# Fitting a helical minibinder to a YceI family protein

How can a small protein grip a surface where greasy side chains lie among charges of both signs? It must cover the nonpolar atoms while leaving polar groups a partner or access to water. That is the problem at this site on a YceI family protein from Actinomycetota.

Target sequence: MSAFPADLTGTWTIDEGHSTVGFAVKHAVVATTRGKFTSYSGGATIDAESPESSSIWVEIDAASVDTGNEQRDGHLKSADFWNAEENPKITYKSTSVKVAGDEVVTTGDLTIGGKTNSVDITWEFGGVAKDPWGNVKAGFEGTATINRSDWGITWNAALETGGFLIADKVKLVLEIEAGKQA

Starting binder, 66 residues: SRENEIRLEMIEKLHIPIIVLTMELRKVERSPDPDSPEGRARMEMLEAMIRIPVRMISMLVRMMLQ

The two are predicted to dock like this:
Amino acid sequence: MSAFPADLTGTWTIDEGHSTVGFAVKHAVVATTRGKFTSYSGGATIDAESPESSSIWVEIDAASVDTGNEQRDGHLKSADFWNAEENPKITYKSTSVKVAGDEVVTTGDLTIGGKTNSVDITWEFGGVAKDPWGNVKAGFEGTATINRSDWGITWNAALETGGFLIADKVKLVLEIEAGKQA
Amino acid sequence: SRENEIRLEMIEKLHIPIIVLTMELRKVERSPDPDSPEGRARMEMLEAMIRIPVRMISMLVRMMLQ
Repeated sequence: MSAFPADLTGTWTIDEGHSTVGFAVKHAVVATTRGKFTSYSGGATIDAESPESSSIWVEIDAASVDTGNEQRDGHLKSADFWNAEENPKITYKSTSVKVAGDEVVTTGDLTIGGKTNSVDITWEFGGVAKDPWGNVKAGFEGTATINRSDWGITWNAALETGGFLIADKVKLVLEIEAGKQA
Repeated sequence: SRENEIRLEMIEKLHIPIIVLTMELRKVERSPDPDSPEGRARMEMLEAMIRIPVRMISMLVRMMLQ
């Protein structure tokens, strides 16, 4: 018995214009910095009857980071972080999919700054609908928490009070609208 | 509180000089002769300058957590 509608079966492409690929990290113990990537592509092959056989992928232009501050964006693209000149793509490619009720967890290879680690993303399905032009669209919301040090991204400053300017944990937030391919 | 909202704004603004000075430090590190007396002195100056906004952020954090 599938909790997903049959018309989810198919090949899907992320609609960049209606999606957000974002992150959040705490800084100075008490504050949160949020950012997004403005250029990426991705897709999925979904089997609603056998969801565990499905796969997803995302390819992000690492230089497209936008935190609302050009100085911070420049620093994030530097060798102190993901070194976008040498590592132009951040990628995620699923290796397995697990379904528990309405939740879907993908396990996949996340590559940042030329280093790859396995990451679980938890997805919530938001529904399937036709747009006014007859295109079939689906919505998903994905979240994960990672430790940037696992990718060797360790730049920081020690505070006199103890602790560090930038947290190790980074929350990934993906708000995805995808279109079904013919 | 309003006071903590102001402190958060100050902390956010203080990140910018840290970023700018860090990027300047990286430029010196990548220059042709970073270990020259001039290069070493420049890097030491930049490191000292970075400590100022970091110290100010530390003080603001301390005020917010009390």

The binder's first helix meets target residues including H27, Q71, R72, H75, D80 and W155. Its second helix lies against the target's A28 to V30 and a loop bearing E160 and L165. All structures and changes in binding described here are predictions, not measurements.

Each candidate is made from the best design so far, called the template, and compared with it. Mutations always refer to the binder.

## L8K + R26K + R62Y

What happens with two new lysines and a tyrosine? Predicted binding is much weaker. L8 rests against target V30 and A31, whereas K8 only grazes V30, and Y62 largely loses arginine's contact with target T161. K26 keeps the salt bridge to target D80. Lost packing is a plausible cause, though no single mutation can be blamed.

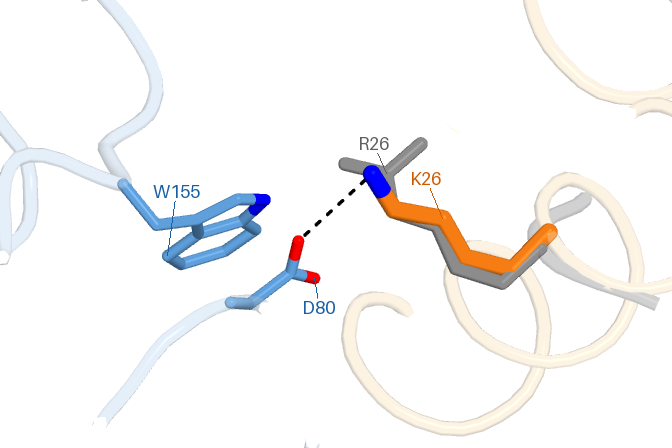
R26K beside target D80 and W155, with the old side chain gray, the new one orange and target residues blue. Each close-up shows one of several predicted models, with close polar atoms joined by dashes; the text goes by what most predictions agree on, which may be fewer bonds.

## G39N + I52V + M64I

How do these three mutations in the second helix fare? The candidate is more likely to bind, by the model, and becomes the template. Positions 39 and 52 have no lasting contact with the target, and I64 covers target V30 as methionine does. Hydrogen bonds from binder E12 to target H27 and binder H15 to target R72 disappear, so the contacts do not explain the gain.

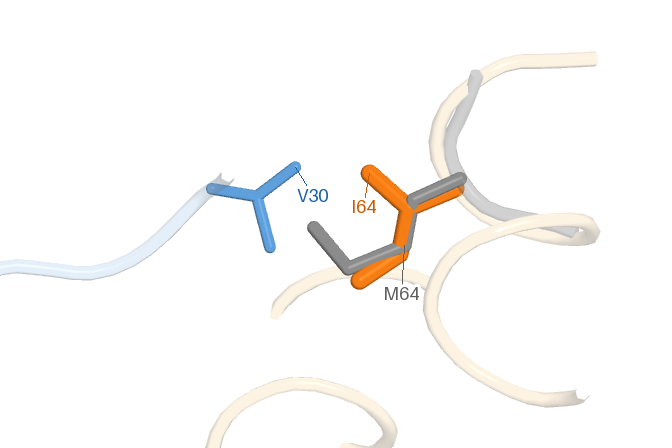
M64I beside target V30.

## I11L + R26H + V61E

What comes of bringing in leucine, histidine and glutamate together? By the model, this candidate is far less likely to bind. It cannot be placed reliably on the target, so its contacts are unknown. In the template, I11 skims target A28 and V30, R26 pairs with target D80, and V61 sits against target A28 and V29. Putting a charge on that nonpolar patch may be costly, as may shortening the partner of D80.

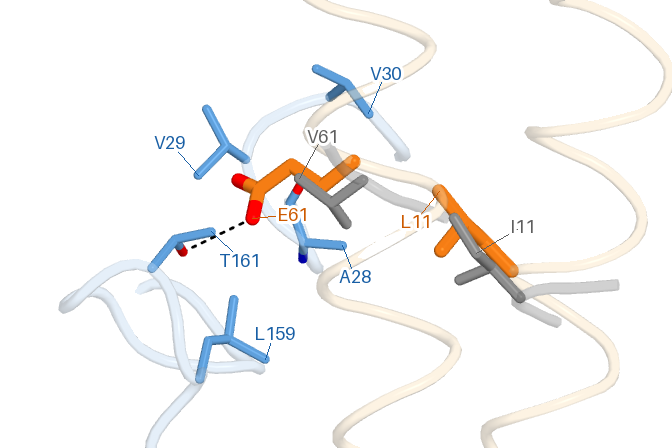
V61E and I11L with target A28, V29, V30, L159 and T161.

## I57D

Can aspartate stand in for this isoleucine on the second helix? The modelled interaction gets much weaker. I57 nestles against target L165, while D57 only brushes it and target L159. A short, charged side chain probably offers too little greasy surface and is expensive to take out of water.

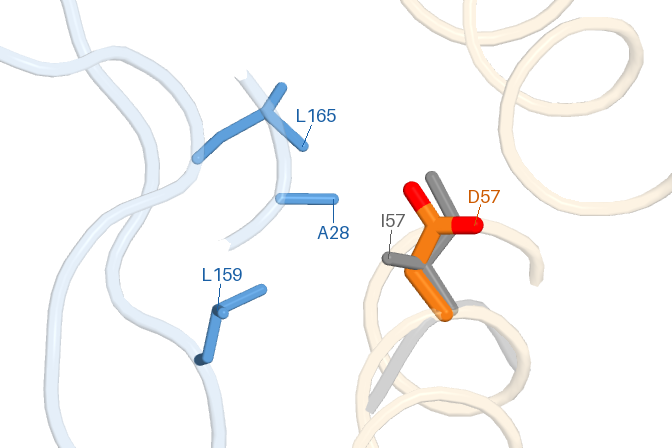
I57D with target A28, L159 and L165.

## I19V + R55G + V61P

What do valine, glycine and proline do here? Together they are predicted to weaken binding greatly. V19 retains the contacts with target Q71, R72 and H75, but G55 nearly loses target E160, and P61 keeps target A28 without V29. Binder H15 also loses its hydrogen bond to target H27. Glycine and proline both tend to destabilize helices, so the second helix may be suffering.

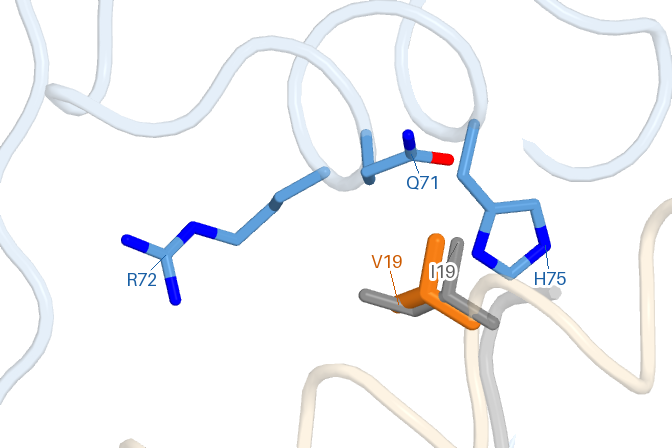
I19V with target Q71, R72 and H75.

## I18L + M23V + I64A

Does it matter which nonpolar residues fill these positions? This combination makes predicted binding far weaker. L18 gives up isoleucine's contact with target W155, V23 no longer reaches target H75 and S78, and A64 falls short of target V30. Shape and reach appear to matter alongside greasiness, although each mutation's share is unknown.

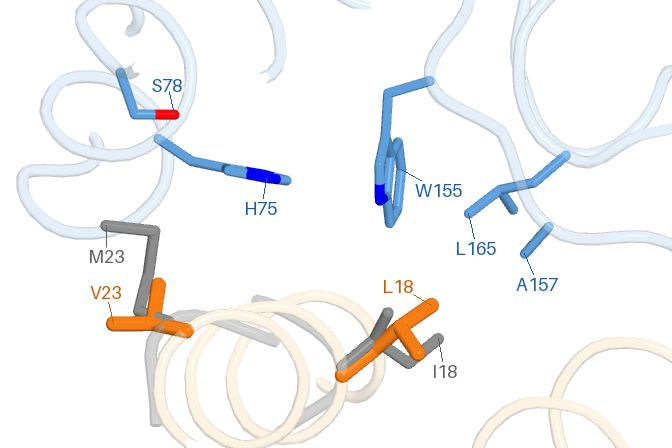
I18L and M23V with target H75, S78, W155, A157 and L165.

## H15Y + V61I + L65K

What follows from two larger side chains and a lysine near the chain's end? The modelled interaction becomes much weaker. Y15 stays against target H27 and L165, but hydrogen bonds to the backbone of target A28 instead of to H27. I61 loses target V29, and K65 abandons leucine's contact with target V30. Uncovering those valines may contribute.

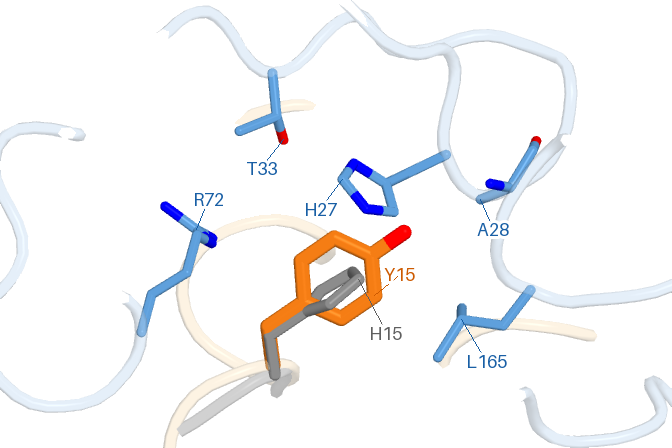
H15Y with target H27, A28, T33, R72 and L165.

## H15E

How does an acid fare at position 15? It is predicted to strengthen binding, and the candidate becomes the template. Like histidine, E15 hydrogen bonds to target H27 and lies against it and target L165. It adds a salt bridge to target R72, while binder E12 loses its own. Glutamate seems to fit the space while suiting its polar neighbors.

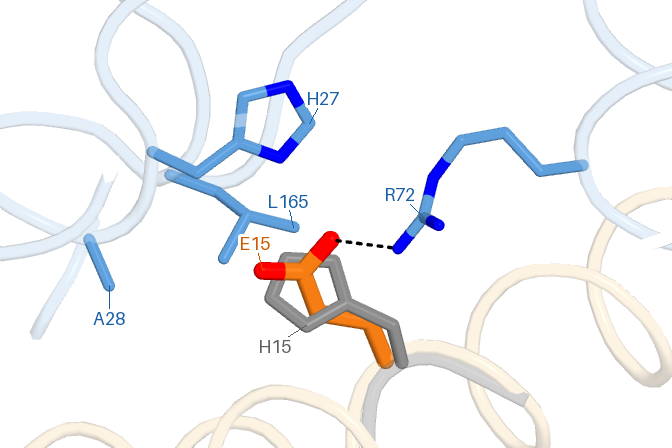
H15E with target H27, A28, R72 and L165.

## P17R + V28I + M45R

What about two arginines and an isoleucine? Predicted binding is stronger, and all three mutations join the template. None of these positions touches the target steadily, before or after. Elsewhere, binder E12 regains its salt bridge to target R72, and binder I16 settles against that arginine. Removing a proline may steady the first helix, but that mutation is not tested alone.

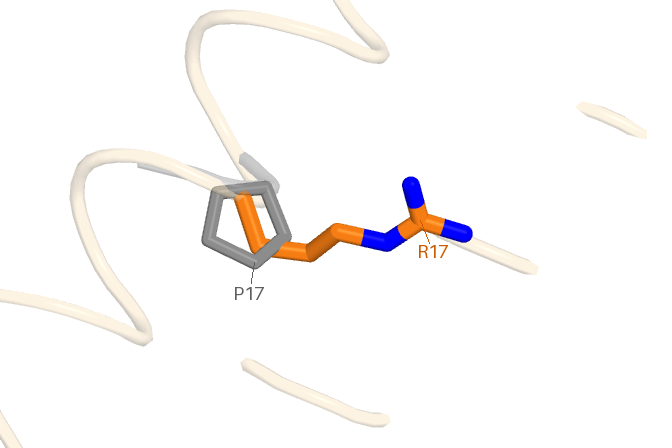
P17R, with no target residue close enough to be drawn.

## R55H

Can histidine replace this arginine on the second helix? Predicted binding is about the same, and the template stays. H55 still leans on target E160, with a hydrogen bond in place of the salt bridge, and binder V54 gains contact with target L159. The charge pair appears replaceable.

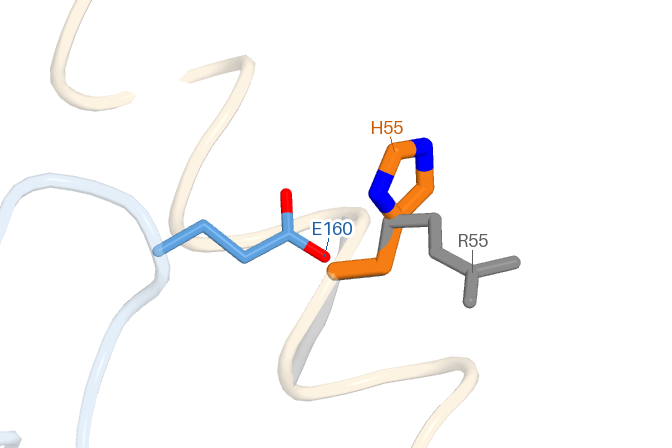
R55H beside target E160.

## I19W

What does tryptophan do in the middle of the first helix? It is predicted to weaken binding sharply. W19 touches target Q71, R72 and H75, just as isoleucine does. However, binder E15 loses its salt bridge to R72, binder I16 slips off R72, and binder L8 leaves target A31. The bulky ring probably disturbs the fit of its neighbors.

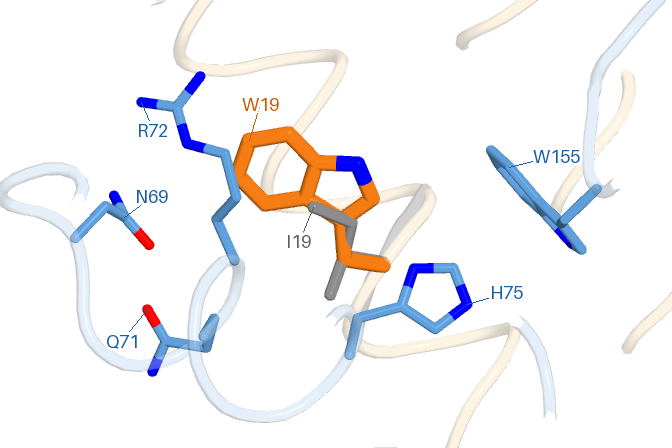
I19W with target N69, Q71, R72, H75 and W155.

## E12D + T22D + R26K

How does the first helix take two aspartates and a lysine? The candidate is much less likely to bind, by the model. D12 and K26 preserve the salt bridges to target R72 and D80, respectively. D22 keeps threonine's contact with target W155 and adds a hydrogen bond, but brings negative charge close to D80. Binder M23 also loses target H75. Repulsion between the acids is a reasonable suspect.

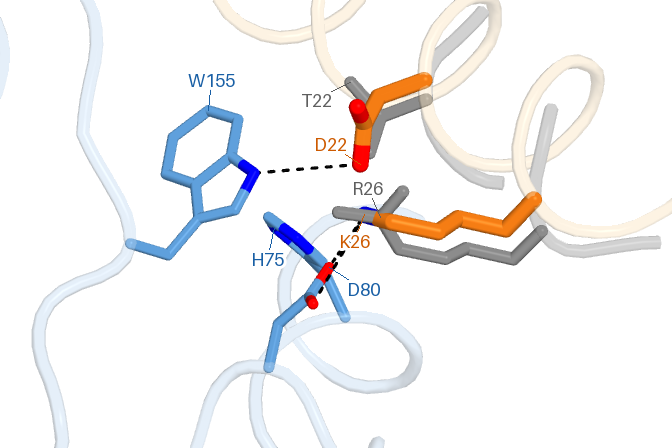
T22D and R26K with target H75, D80 and W155.

## R55W

Does a large aromatic ring at position 55 change things? The modelled interaction is essentially unchanged, so the template keeps arginine. W55 rests on target E160 without a salt bridge, again suggesting that the charge pair adds little.

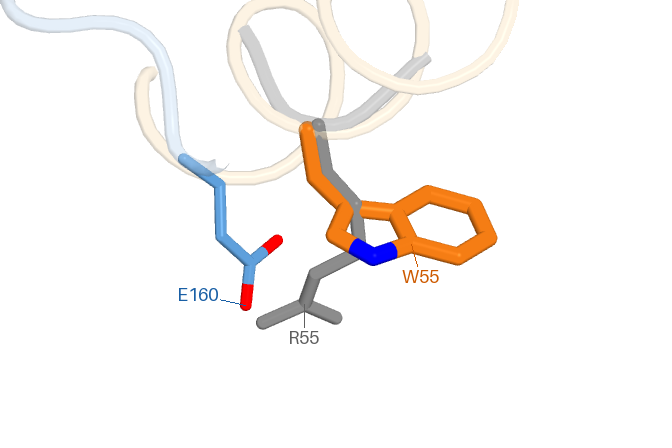
R55W beside target E160.

## R55K

And what of lysine, which keeps the positive charge? Predicted binding holds about level, and the template stays. K55 contacts target E160 but does not form arginine's salt bridge. This position seems to tolerate quite different side chains.

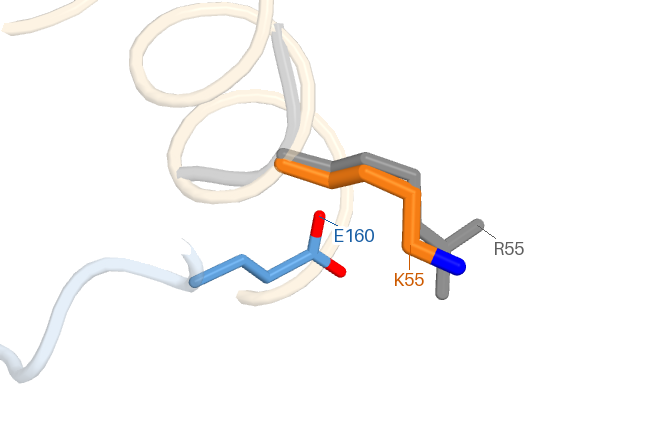
R55K beside target E160.

## I57N

How does a neutral polar residue fare at position 57? Predicted binding is weaker. N57 makes only glancing contact with target L165, where isoleucine sits snugly. The penalty is milder than for aspartate on an earlier template, consistent with one cost for lost packing and another for charge.

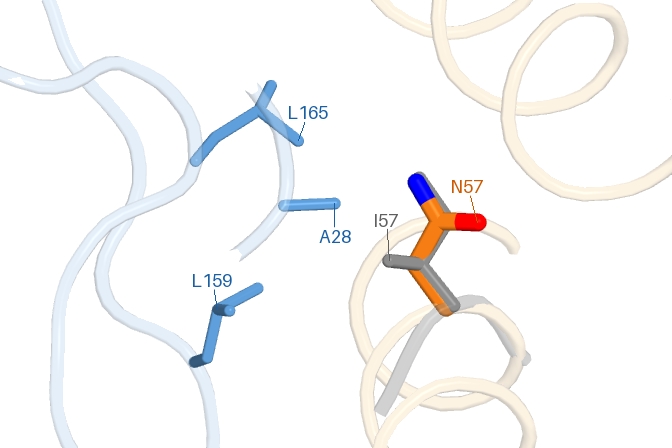
I57N with target A28, L159 and L165.

## E15R + I57N + S58A

What if that asparagine comes with a charge reversal and an alanine? The modelled interaction gets far weaker. R15 keeps the hydrogen bond to target H27 and reaches target I166, but puts positive charge beside target R72, glutamate's former partner. A58 loses serine's hydrogen bond to the backbone of target E160. N57 does hold contact with target L165 here. Repulsion and the lost hydrogen bond may both deepen the penalty.

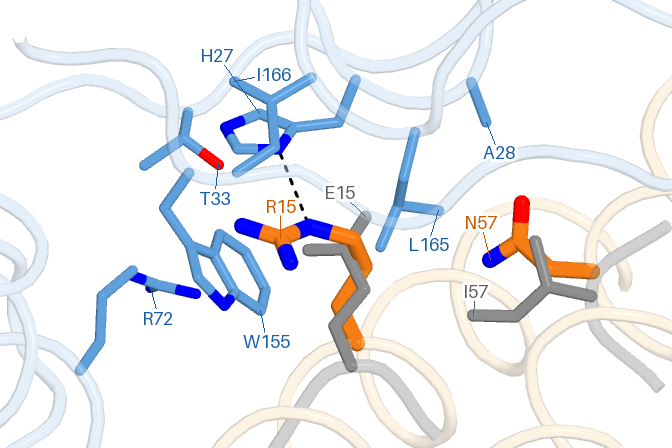
E15R and I57N with target residues including H27, R72, L165 and I166.

## E15Q + V52I + I64M

What happens when glutamate becomes its amide and two earlier mutations are reversed? The candidate is about as likely to bind, by the model, and the template stays. Q15 remains against target H27 and L165, without the hydrogen bond to H27 or the salt bridge to target R72. Position 52 still has no steady contact, and M64 covers target V30 as isoleucine does. Glutamate's polar bonds may therefore be dispensable, unless the reversals compensate.

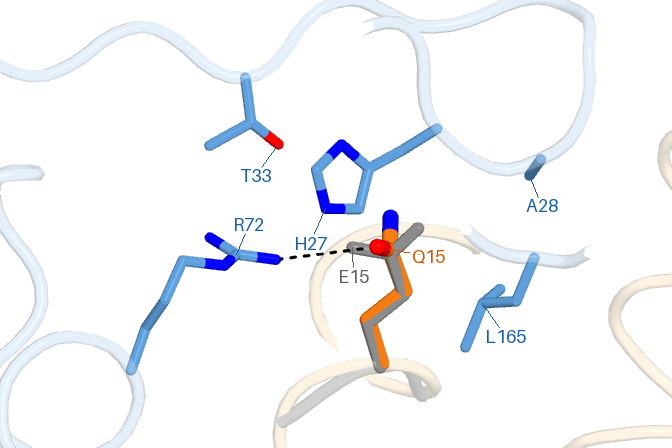
E15Q with target H27, A28, T33, R72 and L165.

## What this target wants from a binder

The best design carries H15E + P17R + V28I + G39N + M45R + I52V + M64I. Its predicted binding is much stronger than the starting binder's, and its interface is modelled with confidence.

Final sequence: SRENEIRLEMIEKLEIRIIVLTMELRKIERSPDPDSPENRARMERLEAMIRVPVRMISMLVRMILQ

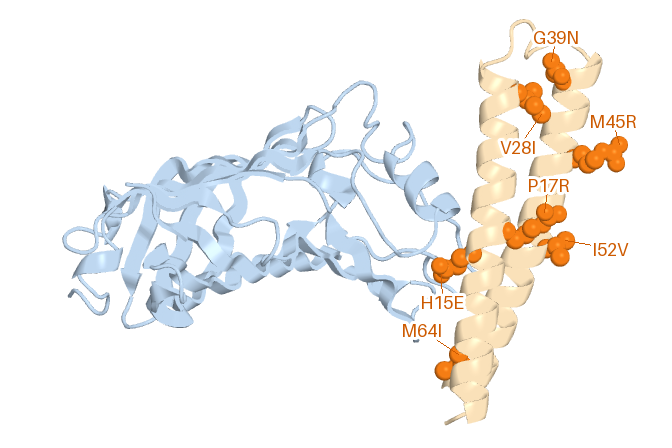
The final complex, with the target pale blue, the binder pale orange and side chains that differ from the start as orange spheres.

The predictions favor nonpolar side chains sized to fit. The clearest cases are binder I57 against target L165, where polar replacements lose ground, and binder I19 against target Q71, R72 and H75, where tryptophan seems too large. Combined mutations suggest also keeping binder L8, V61, I64 and L65 around target V30, binder I18 on target W155, and binder M23 on target H75 and S78.

Among polar positions, they favor glutamate over histidine at binder position 15, beside target H27 and R72, though glutamine may serve. The best design also pairs binder E12 with target R72, binder R26 with target D80, and binder S58 with the backbone of target E160. Binder position 55 accepts arginine, histidine, tryptophan or lysine, and mutations away from the interface can help too.

The predictions argue against shortening the nonpolar contacts or making them polar. With less certainty, because the mutations come in groups, they also disfavor positive charge beside target R72, negative charge beside target D80, and glycine or proline in the contacting stretches of helix.